Researcher: The surface this nanobody covers on an alphaproteobacterial ester cyclase spans helices, strands and loops, with many nonpolar side chains.

The target is: MSAETNRQLVETFFNVMWNSWSEEAMREILAADIDFRGSIGLHVTGHDGFRGYMQTIRDAFPDFHNRIDDIIATDDRAVARLTYSGTHQGELLGHAPTGRRIEYAGVALFTMTADRISKVWVLGDLWGLMQQISDGE

The starting binder is: QVQLQESGGGLVQAGGSLRLSCAASAAIDDLLLVGWYRQAPGKERAAAAAAFWDGSSHAADSVKGRFTISRDNAKNTVYLQMNSLKPEDTAVYYCAALGDSITLPMYWGQGTQVTVSS

A model of the two together, with the target as the first chain:
């Protein structure tokens, strides 16, 4: 695949699939056996697993938003730097909703296979997120 | 289901040290996070220290440099080394764990009292 095509897949992954909660985009751009680890550290596989992960995020942050800060793409891989944001409206990581705005950073590594995203590995600022969804110290 | 059992709390003078232990019923290298929360009188429970799946560990600013979380995967045990204790560290300390499954809740120990006298 071209780097430009892979860049567009990453843009669709965040701007359409995540930012619009699009099941249709998910089915179009993700491999059936997608291997996904997300910014909150949970690991899921397949469309059903990914849908469950998305629902967990949506339940906690109905207004969850991915801002793409940078993308580097090659013919078979991509890396994106993200700023995540939302309002803490549901239970997450054992913490009851606080109603607080949250913002945390992440880096996502993508592997593309047969014109689809086949693997995503995200390292997110999980400690920073946890401090924001609690009263803190 | 993950069972957590805390030990090591007690009364200590300011400037002293305590080591808290938390025995887990599941392999701790399979957990998304293990951590120590504390609840001081009249306050909400808050994370004091945590260790994550990626091998990183963190402590809250109020205890950074004084508290260290560690683990012994062979014993499925998480430790909190608490040095240079202050009266404001007086709290019930809870061990916490979160599994790597999207459907699992956070698991909590029963709590152990730490009291720091001036």
């Amino acid at each position: 695949m071209s780097a430009e095509t892979n860049r567009q897949l990453v843009e669709t992954f965040f701007n359409v699939m995540w930012n619009s909660w699009s099941e249709e985009a998910m089915r179009e751009i993700l491999a059936a056996d997608i291997d996904f680890r997300g910014s909150i550290g949970l690991h899921v596989t397949g469309h059903d697993g990914f849908r469950g992960y998305m629902q967990t995020i949506r339940d906690a942050f109905p207004d969850f938003h991915n801002r793409i800060d940078d993308i580097i793409a090659t013919d078979d891989r991509a890396v994106a730097r993200l700023t995540y944001s939302g309002t803490h409206q549901g239970e997450l990581l054992g913490h009851a909703p606080t109603g607080r705005r949250i913002e945390y950073a992440g880096v996502a590594l993508f592997t593309m296979t047969a014109d689809r995203i086949s693997k995503v590995w995200v390292l997110g600022d999980l400690w920073g997120l946890m401090q924001q969804i609690s009263d803190g110290e | 289901q993950v069972q957590l059992q805390e030990s090591g709390g007690g009364l200590v003078q300011a400037g002293g040290s305590l080591r808290l232990s938390c025995a887990a019923s599941a392999a701790i290298d399979d957990l998304l996070l293990v951590g120590w929360y504390r609840q001081a009188p009249g306050k909400e429970r808050a994370a004091a220290a945590a260790a994550f799946w990626d091998g990183s560990s963190h402590a809250a600013d109020s205890v950074k440099g004084r508290f260290t979380i560690s683990r012994d995967n062979a014993k499925n045990t998480v430790y909190l080394q608490m040095n240079s204790l202050k009266p404001e560290d007086t709290a019930v300390y809870y061990c916490a764990a979160l599994g790597d499954s999207i459907t699992l809740p956070m698991y909590w120990g029963q709590g152990t009292q730490v009291t720091v006298s001036s």

Modeller: Numbering runs sequentially along each chain, without an antibody scheme. All structures and binding effects here are computed, not measured, and may be mistaken.

Researcher: What does the first step, L33I/F52R, do?

Modeller: It is predicted to impair binding severely. Originally, Leu33 in CDR1 meets target Met130, and Phe52 in CDR2 lies against target Leu126, Trp127 and Met130. The variant cannot be placed reliably. Charge probably suits this greasy patch poorly, though either replacement could be responsible.

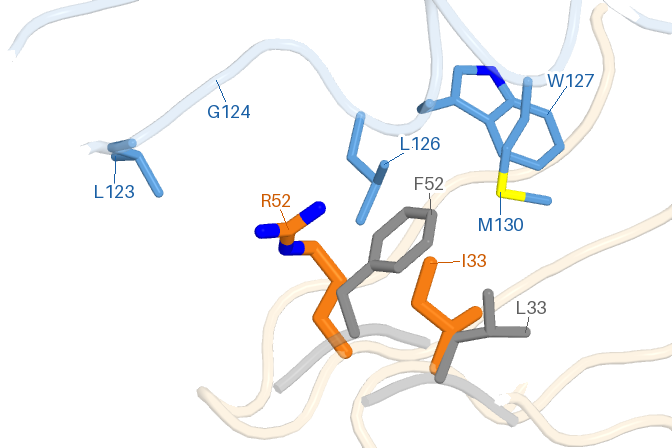
L33I/F52R is overlaid on the earlier pose near target Leu126, Trp127 and Met130, with old side chains gray, new ones orange and target residues blue. Only one of the repeated predictions is pictured each time, with dashes for its possible hydrogen bonds; a bond that most other predictions lack is treated as absent in the text.

Researcher: And H58Y?

Modeller: It ranks far worse. His58 in CDR2 rests on target Trp127, and tyrosine leaves the binding position uncertain, perhaps because its larger ring lacks room.

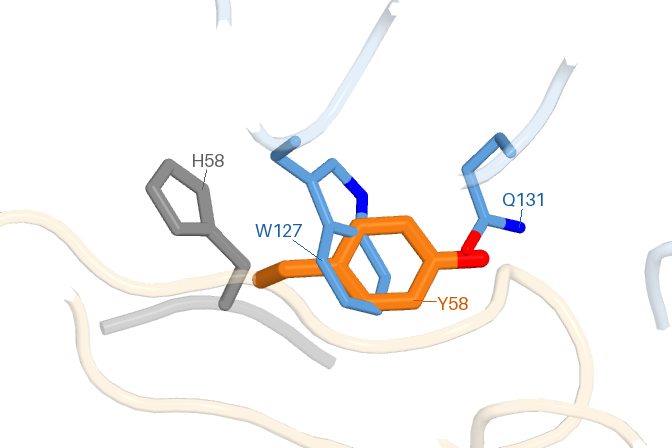
H58Y is overlaid on the earlier pose beside target Trp127 and Gln131.

Researcher: What about F52W?

Modeller: Predicted binding is greatly reduced, with no dependable pose. Tryptophan remains aromatic but may be too bulky for phenylalanine's place against target Leu126, Trp127 and Met130.

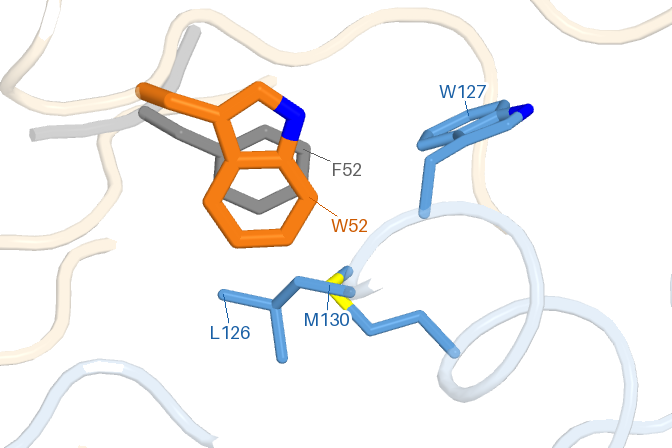
F52W is superimposed on the earlier pose by target Leu126, Trp127 and Met130.

Researcher: How does L32R/D54Y/L98R/G99I fare?

Modeller: It is expected to reduce affinity sharply. Binder Leu32 in CDR1 normally contacts target Gly41 and Leu42, and Asp54 in CDR2 meets target Leu123. In CDR3, Leu98 touches target Leu93 while Gly99 grazes target Leu42. No trustworthy arrangement emerges; trading two nonpolar contacts for charges may contribute.

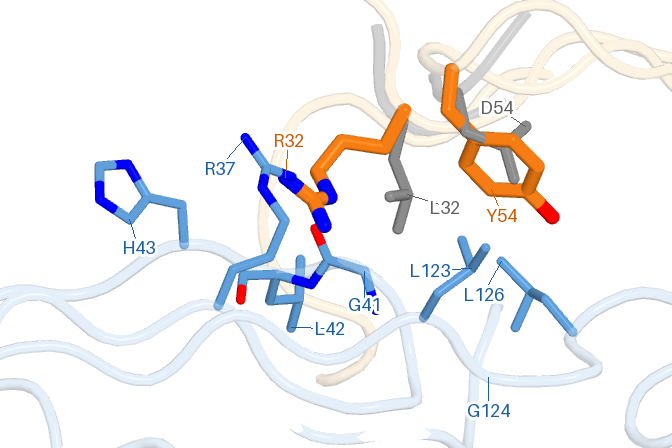
L32R/D54Y is overlaid on the earlier pose near target Gly41, Leu42 and Leu123.

Researcher: And L33K/F52M/S101L/M106E?

Modeller: This ranks far worse and has no reliable placement. It alters both binder residues beside target Met130 in CDR1 and CDR2. In CDR3, it changes Ser101, which skims target Leu42, and Met106, which covers target Leu93 and Gly94. New charges on nonpolar surfaces are a plausible cause.

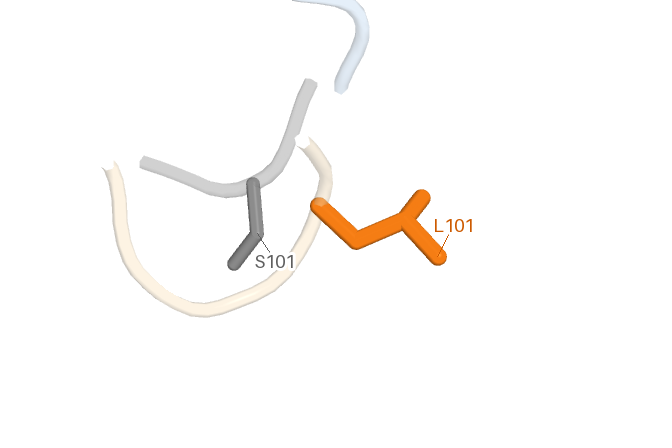
S101L is overlaid on the earlier pose, with no target residue close enough to draw.

Researcher: What happens with D100H?

Modeller: Predicted binding is reduced. Asp100 in CDR3 brushes target Leu42 and His43, whereas histidine holds no steady contact. The binder shifts, its Trp53 leaving target Arg37 and Trp121 for target Leu126 and a hydrogen bond to the Gly41 backbone.

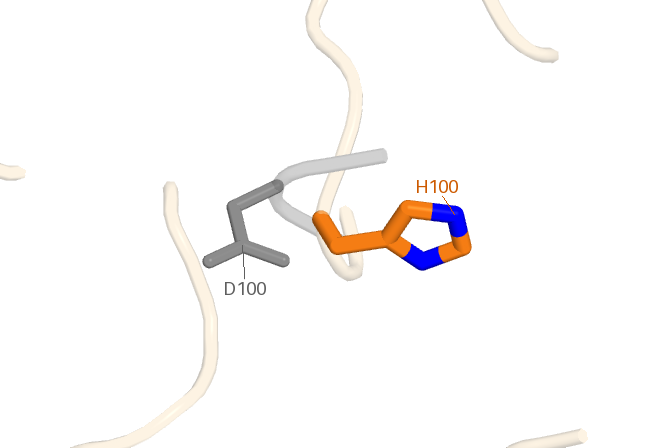
D100H appears with the old binder overlaid on the new pose and no target residue close enough to draw.

Researcher: And H58N/D100N?

Modeller: The pair is predicted to improve binding and enters the working design. Binder Asn58 still rests on target Trp127, and Asn100 still brushes target Leu42 and His43. These unchanged contacts neither explain the gain nor show which replacement matters.

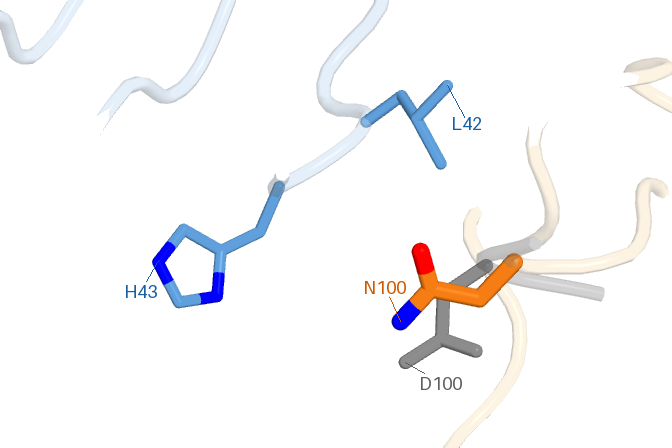
D100N is shown beside target Leu42 and His43.

Researcher: What does F52I/A59H do to that design?

Modeller: It is expected to reduce affinity greatly. Binder Ile52 keeps target Leu126 but loses Trp127 and Met130, suggesting that it cannot span the patch as phenylalanine does. CDR2 position 59 only grazes target Trp127 either way, and framework Ala60 loses target Glu137.

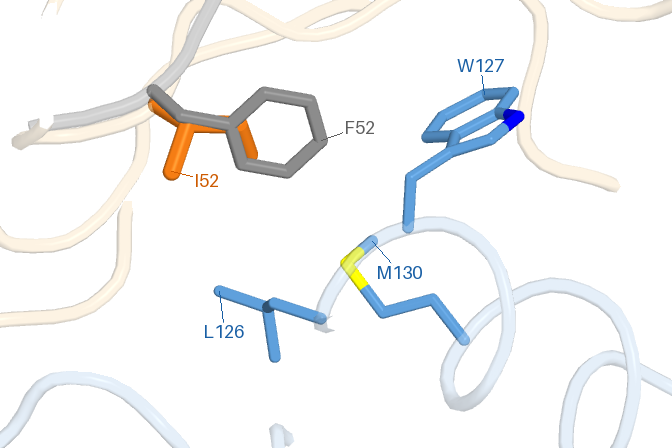
F52I is shown with target Leu126, Trp127 and Met130.

Researcher: And F52Y?

Modeller: It ranks far worse, without a credible pose. Tyrosine adds only a hydroxyl, so the target's Leu126, Trp127 and Met130 patch may lack space or a polar partner for it.

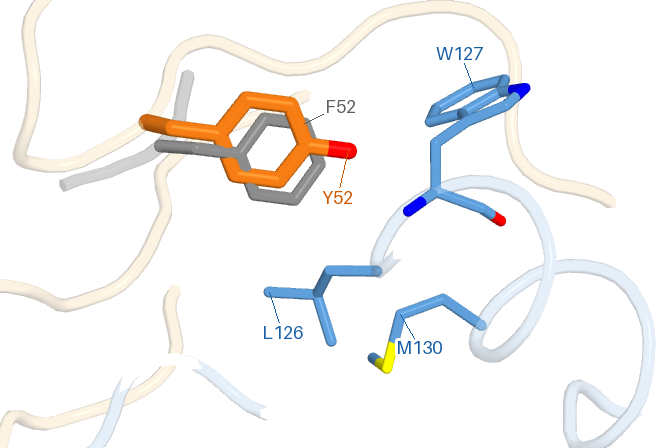
F52Y is overlaid on the earlier pose near target Leu126, Trp127 and Met130.

Researcher: How about L104E?

Modeller: That is predicted to impair binding. Leu104 in CDR3 nestles against target Ile40, Leu42 and Thr56, while glutamate finds no lasting contact, probably because this surface favors nonpolar groups. The backbone hydrogen bond from binder Ile102 to target Thr56 also disappears.

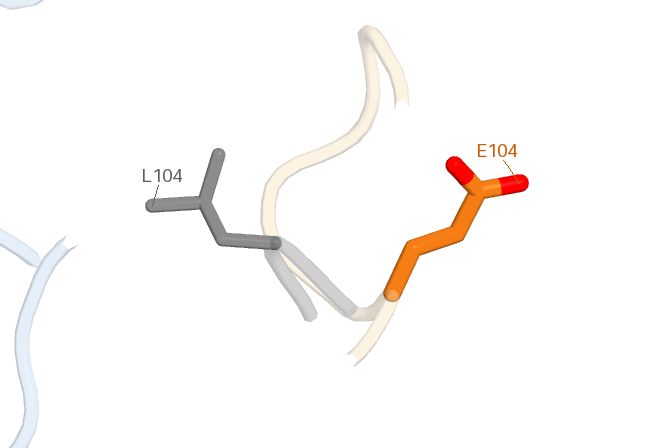
L104E appears with the old binder overlaid on the new pose and no target residue near enough to draw.

Researcher: And F52H?

Modeller: Predicted binding is sharply reduced, and the placement is uncertain. The smaller, more polar ring presumably covers target Leu126, Trp127 and Met130 less well.

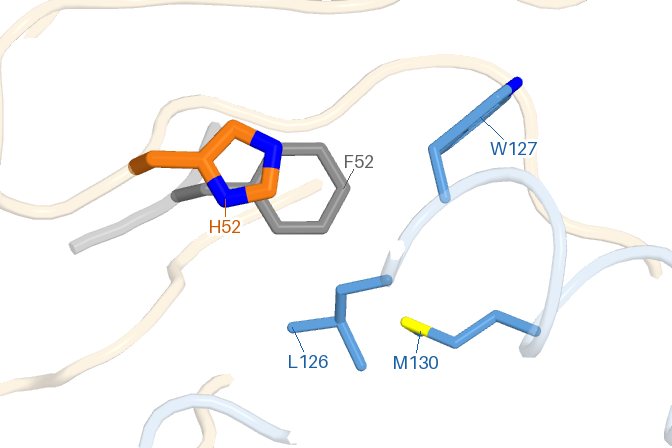
F52H is superimposed on the earlier pose beside target Leu126, Trp127 and Met130.

Researcher: What comes of L32I?

Modeller: It is expected to enhance affinity and is carried forward. Isoleucine keeps target Gly41 and Leu42, while binder Asn100 gains a hydrogen bond to the target's His43 backbone. Different branching may settle the neighboring loops, although contacts elsewhere with target Ile40, Leu93 and Glu137 are lost.

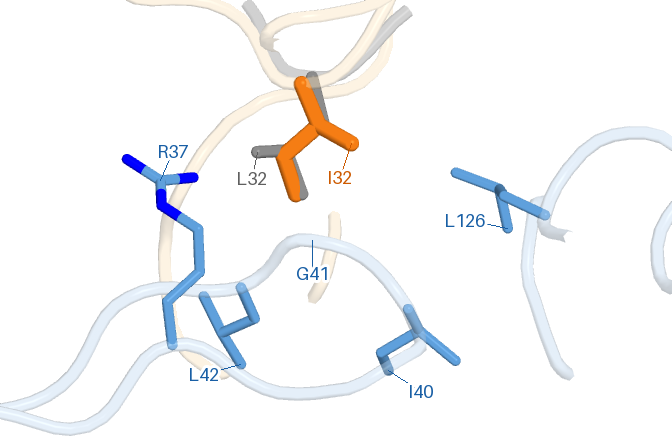
L32I is shown near target Ile40, Gly41 and Leu42.

Researcher: And I32R/N58S/A59N/N100Q?

Modeller: The combination ranks far worse and cannot be positioned dependably. It changes the binder's partners for target Gly41, Leu42, His43 and Trp127 together. Both variants with binder Arg32 fare badly, but neither isolates it.

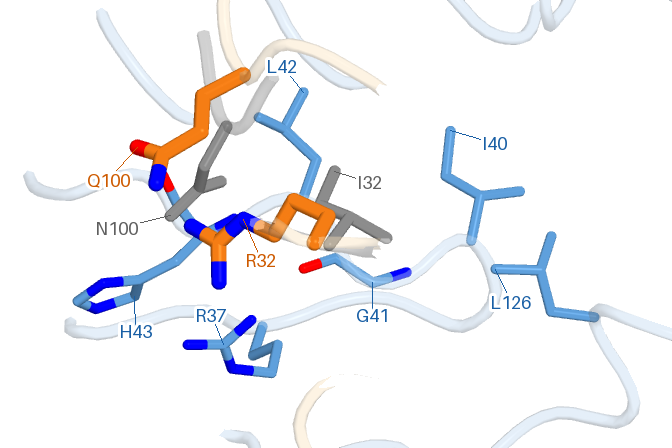
I32R/N100Q is overlaid on the earlier pose near target Gly41, Leu42 and His43.

Researcher: What about A59G/S101G?

Modeller: It is predicted to impair binding severely, leaving no convincing pose. Binder Ala59 and Ser101 only skim target Trp127 and Leu42, respectively, so contacts explain little. Glycine may make the backbone too flexible.

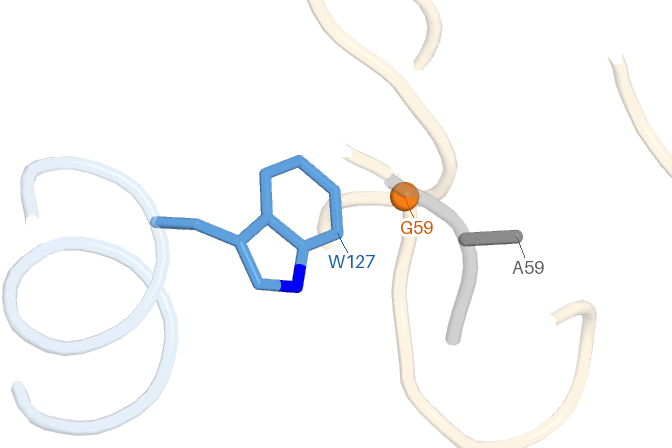
A59G is shown beside target Trp127.

Researcher: And S101M?

Modeller: Predicted binding is essentially unchanged, so the working design keeps serine. Methionine likewise just grazes target Leu42. Binder Leu104 and Met106 regain target Ile40 and Leu93, respectively, without evident benefit.

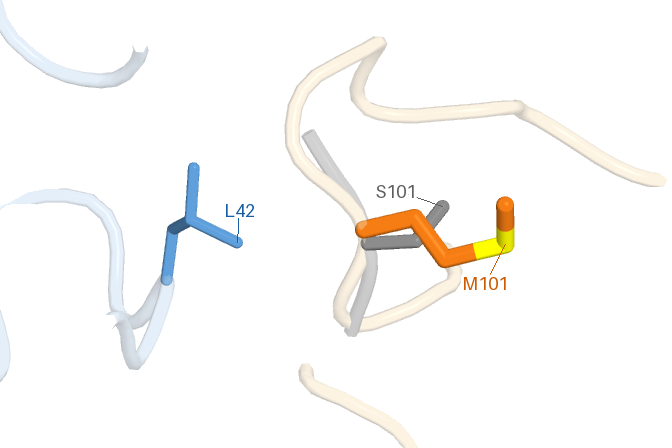
S101M is shown beside target Leu42.

Researcher: How does D54M fare?

Modeller: It is expected to reduce affinity greatly. The side chain moves from target Leu123 to Gly41, the pose shifts, and binder Leu33 loses target Met130. An acidic group here may help maintain the binder's orientation.

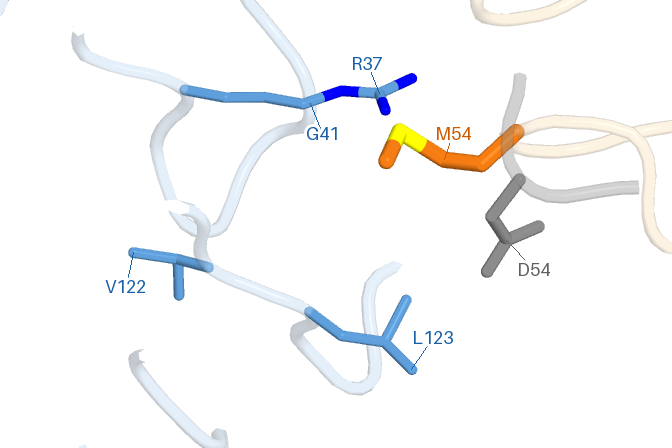
D54M is shown with target Arg37, Gly41 and Leu123.

Researcher: And D54E/G99P/I102L/P105K?

Modeller: This ranks better and becomes the working design. Binder Glu54 retains the charge and the contact with target Leu123. In CDR3, Leu102 keeps target Gly52 and its backbone hydrogen bond to target Thr56, but loses target Tyr53; Pro99 and Lys105, like their predecessors, make no steady contact. Binder Asn100 now also leans on target His43, Ala60 regains target Glu137, and Met106 takes over from Leu98 at target Leu93. Proline might stiffen the loop, but no replacement can be credited alone.

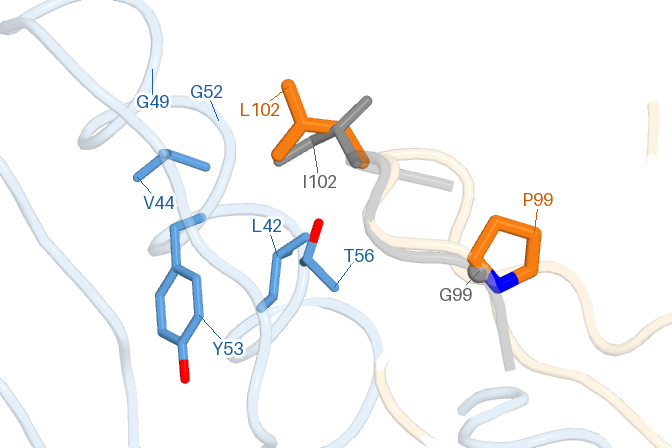
I102L/G99P is shown near target Leu42, Gly52, Tyr53 and Thr56.

Researcher: What about L33I/N100K/S101N/L102R?

Modeller: Predicted binding is reduced. Binder Ile33 adds target Leu93 and Leu126 to its contacts, and Asn101 still skims target Leu42. However, binder Lys100 loses the hydrogen bond to target His43 and approaches the similarly charged target Arg37, while Arg102 loses the bond to target Thr56. These costs may outweigh the added packing.

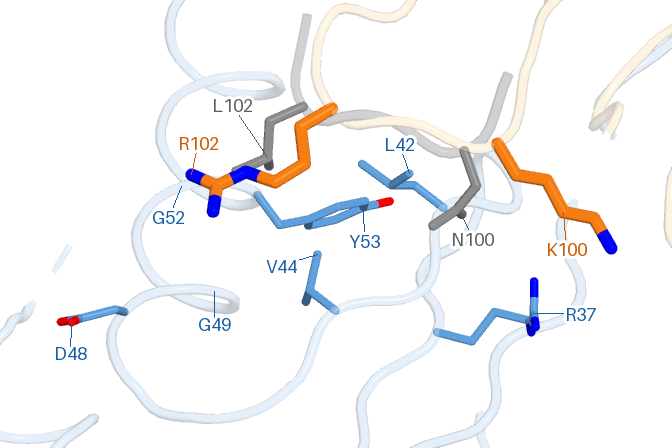
L102R/N100K is shown near target Arg37, Leu42, Asp48 and Gly52.

Researcher: Which design is best overall?

Modeller: The one carrying L32I/D54E/H58N/G99P/D100N/I102L/P105K, which ranks far better than the start and has a confidently predicted interface.

Its sequence is: QVQLQESGGGLVQAGGSLRLSCAASAAIDDLILVGWYRQAPGKERAAAAAAFWEGSSNAADSVKGRFTISRDNAKNTVYLQMNSLKPEDTAVYYCAALPNSLTLKMYWGQGTQVTVSS

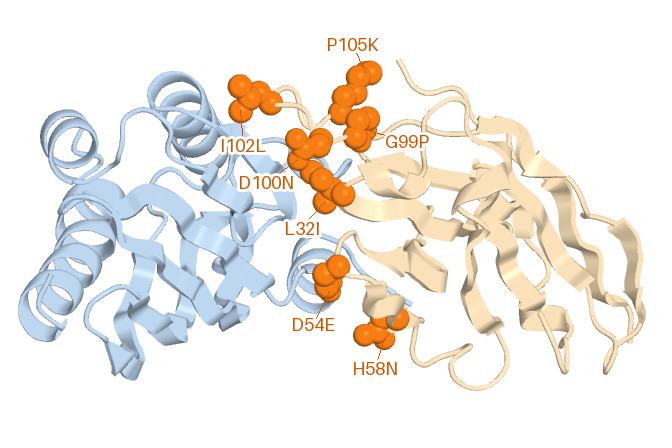
The final complex shows the target in pale blue and the binder in pale orange, with side chains that differ from the start as orange spheres.

Researcher: What does this target want from a binder?

Modeller: The predictions favor binder Phe52 against target Leu126, Trp127 and Met130, where even tyrosine, tryptophan and histidine fare badly. They favor aliphatic binder residues at 32 and 104 around target Leu42, an acid at 54, and asparagines at 58 and 100, supported only as a pair. Binder Asn100 and the Leu102 backbone supply hydrogen bonds to target His43 and Thr56. Binder Trp53 covers target Arg37, Gly41 and Trp121, while framework Tyr37 bonds to target His95, and Arg38 and Ser62 to target Glu137, though no step varies these. The predictions argue against charge at binder position 104 and tyrosine at 58 and, less certainly, against other charges on nonpolar patches, a positive group near target Arg37, and extra glycines in the loops.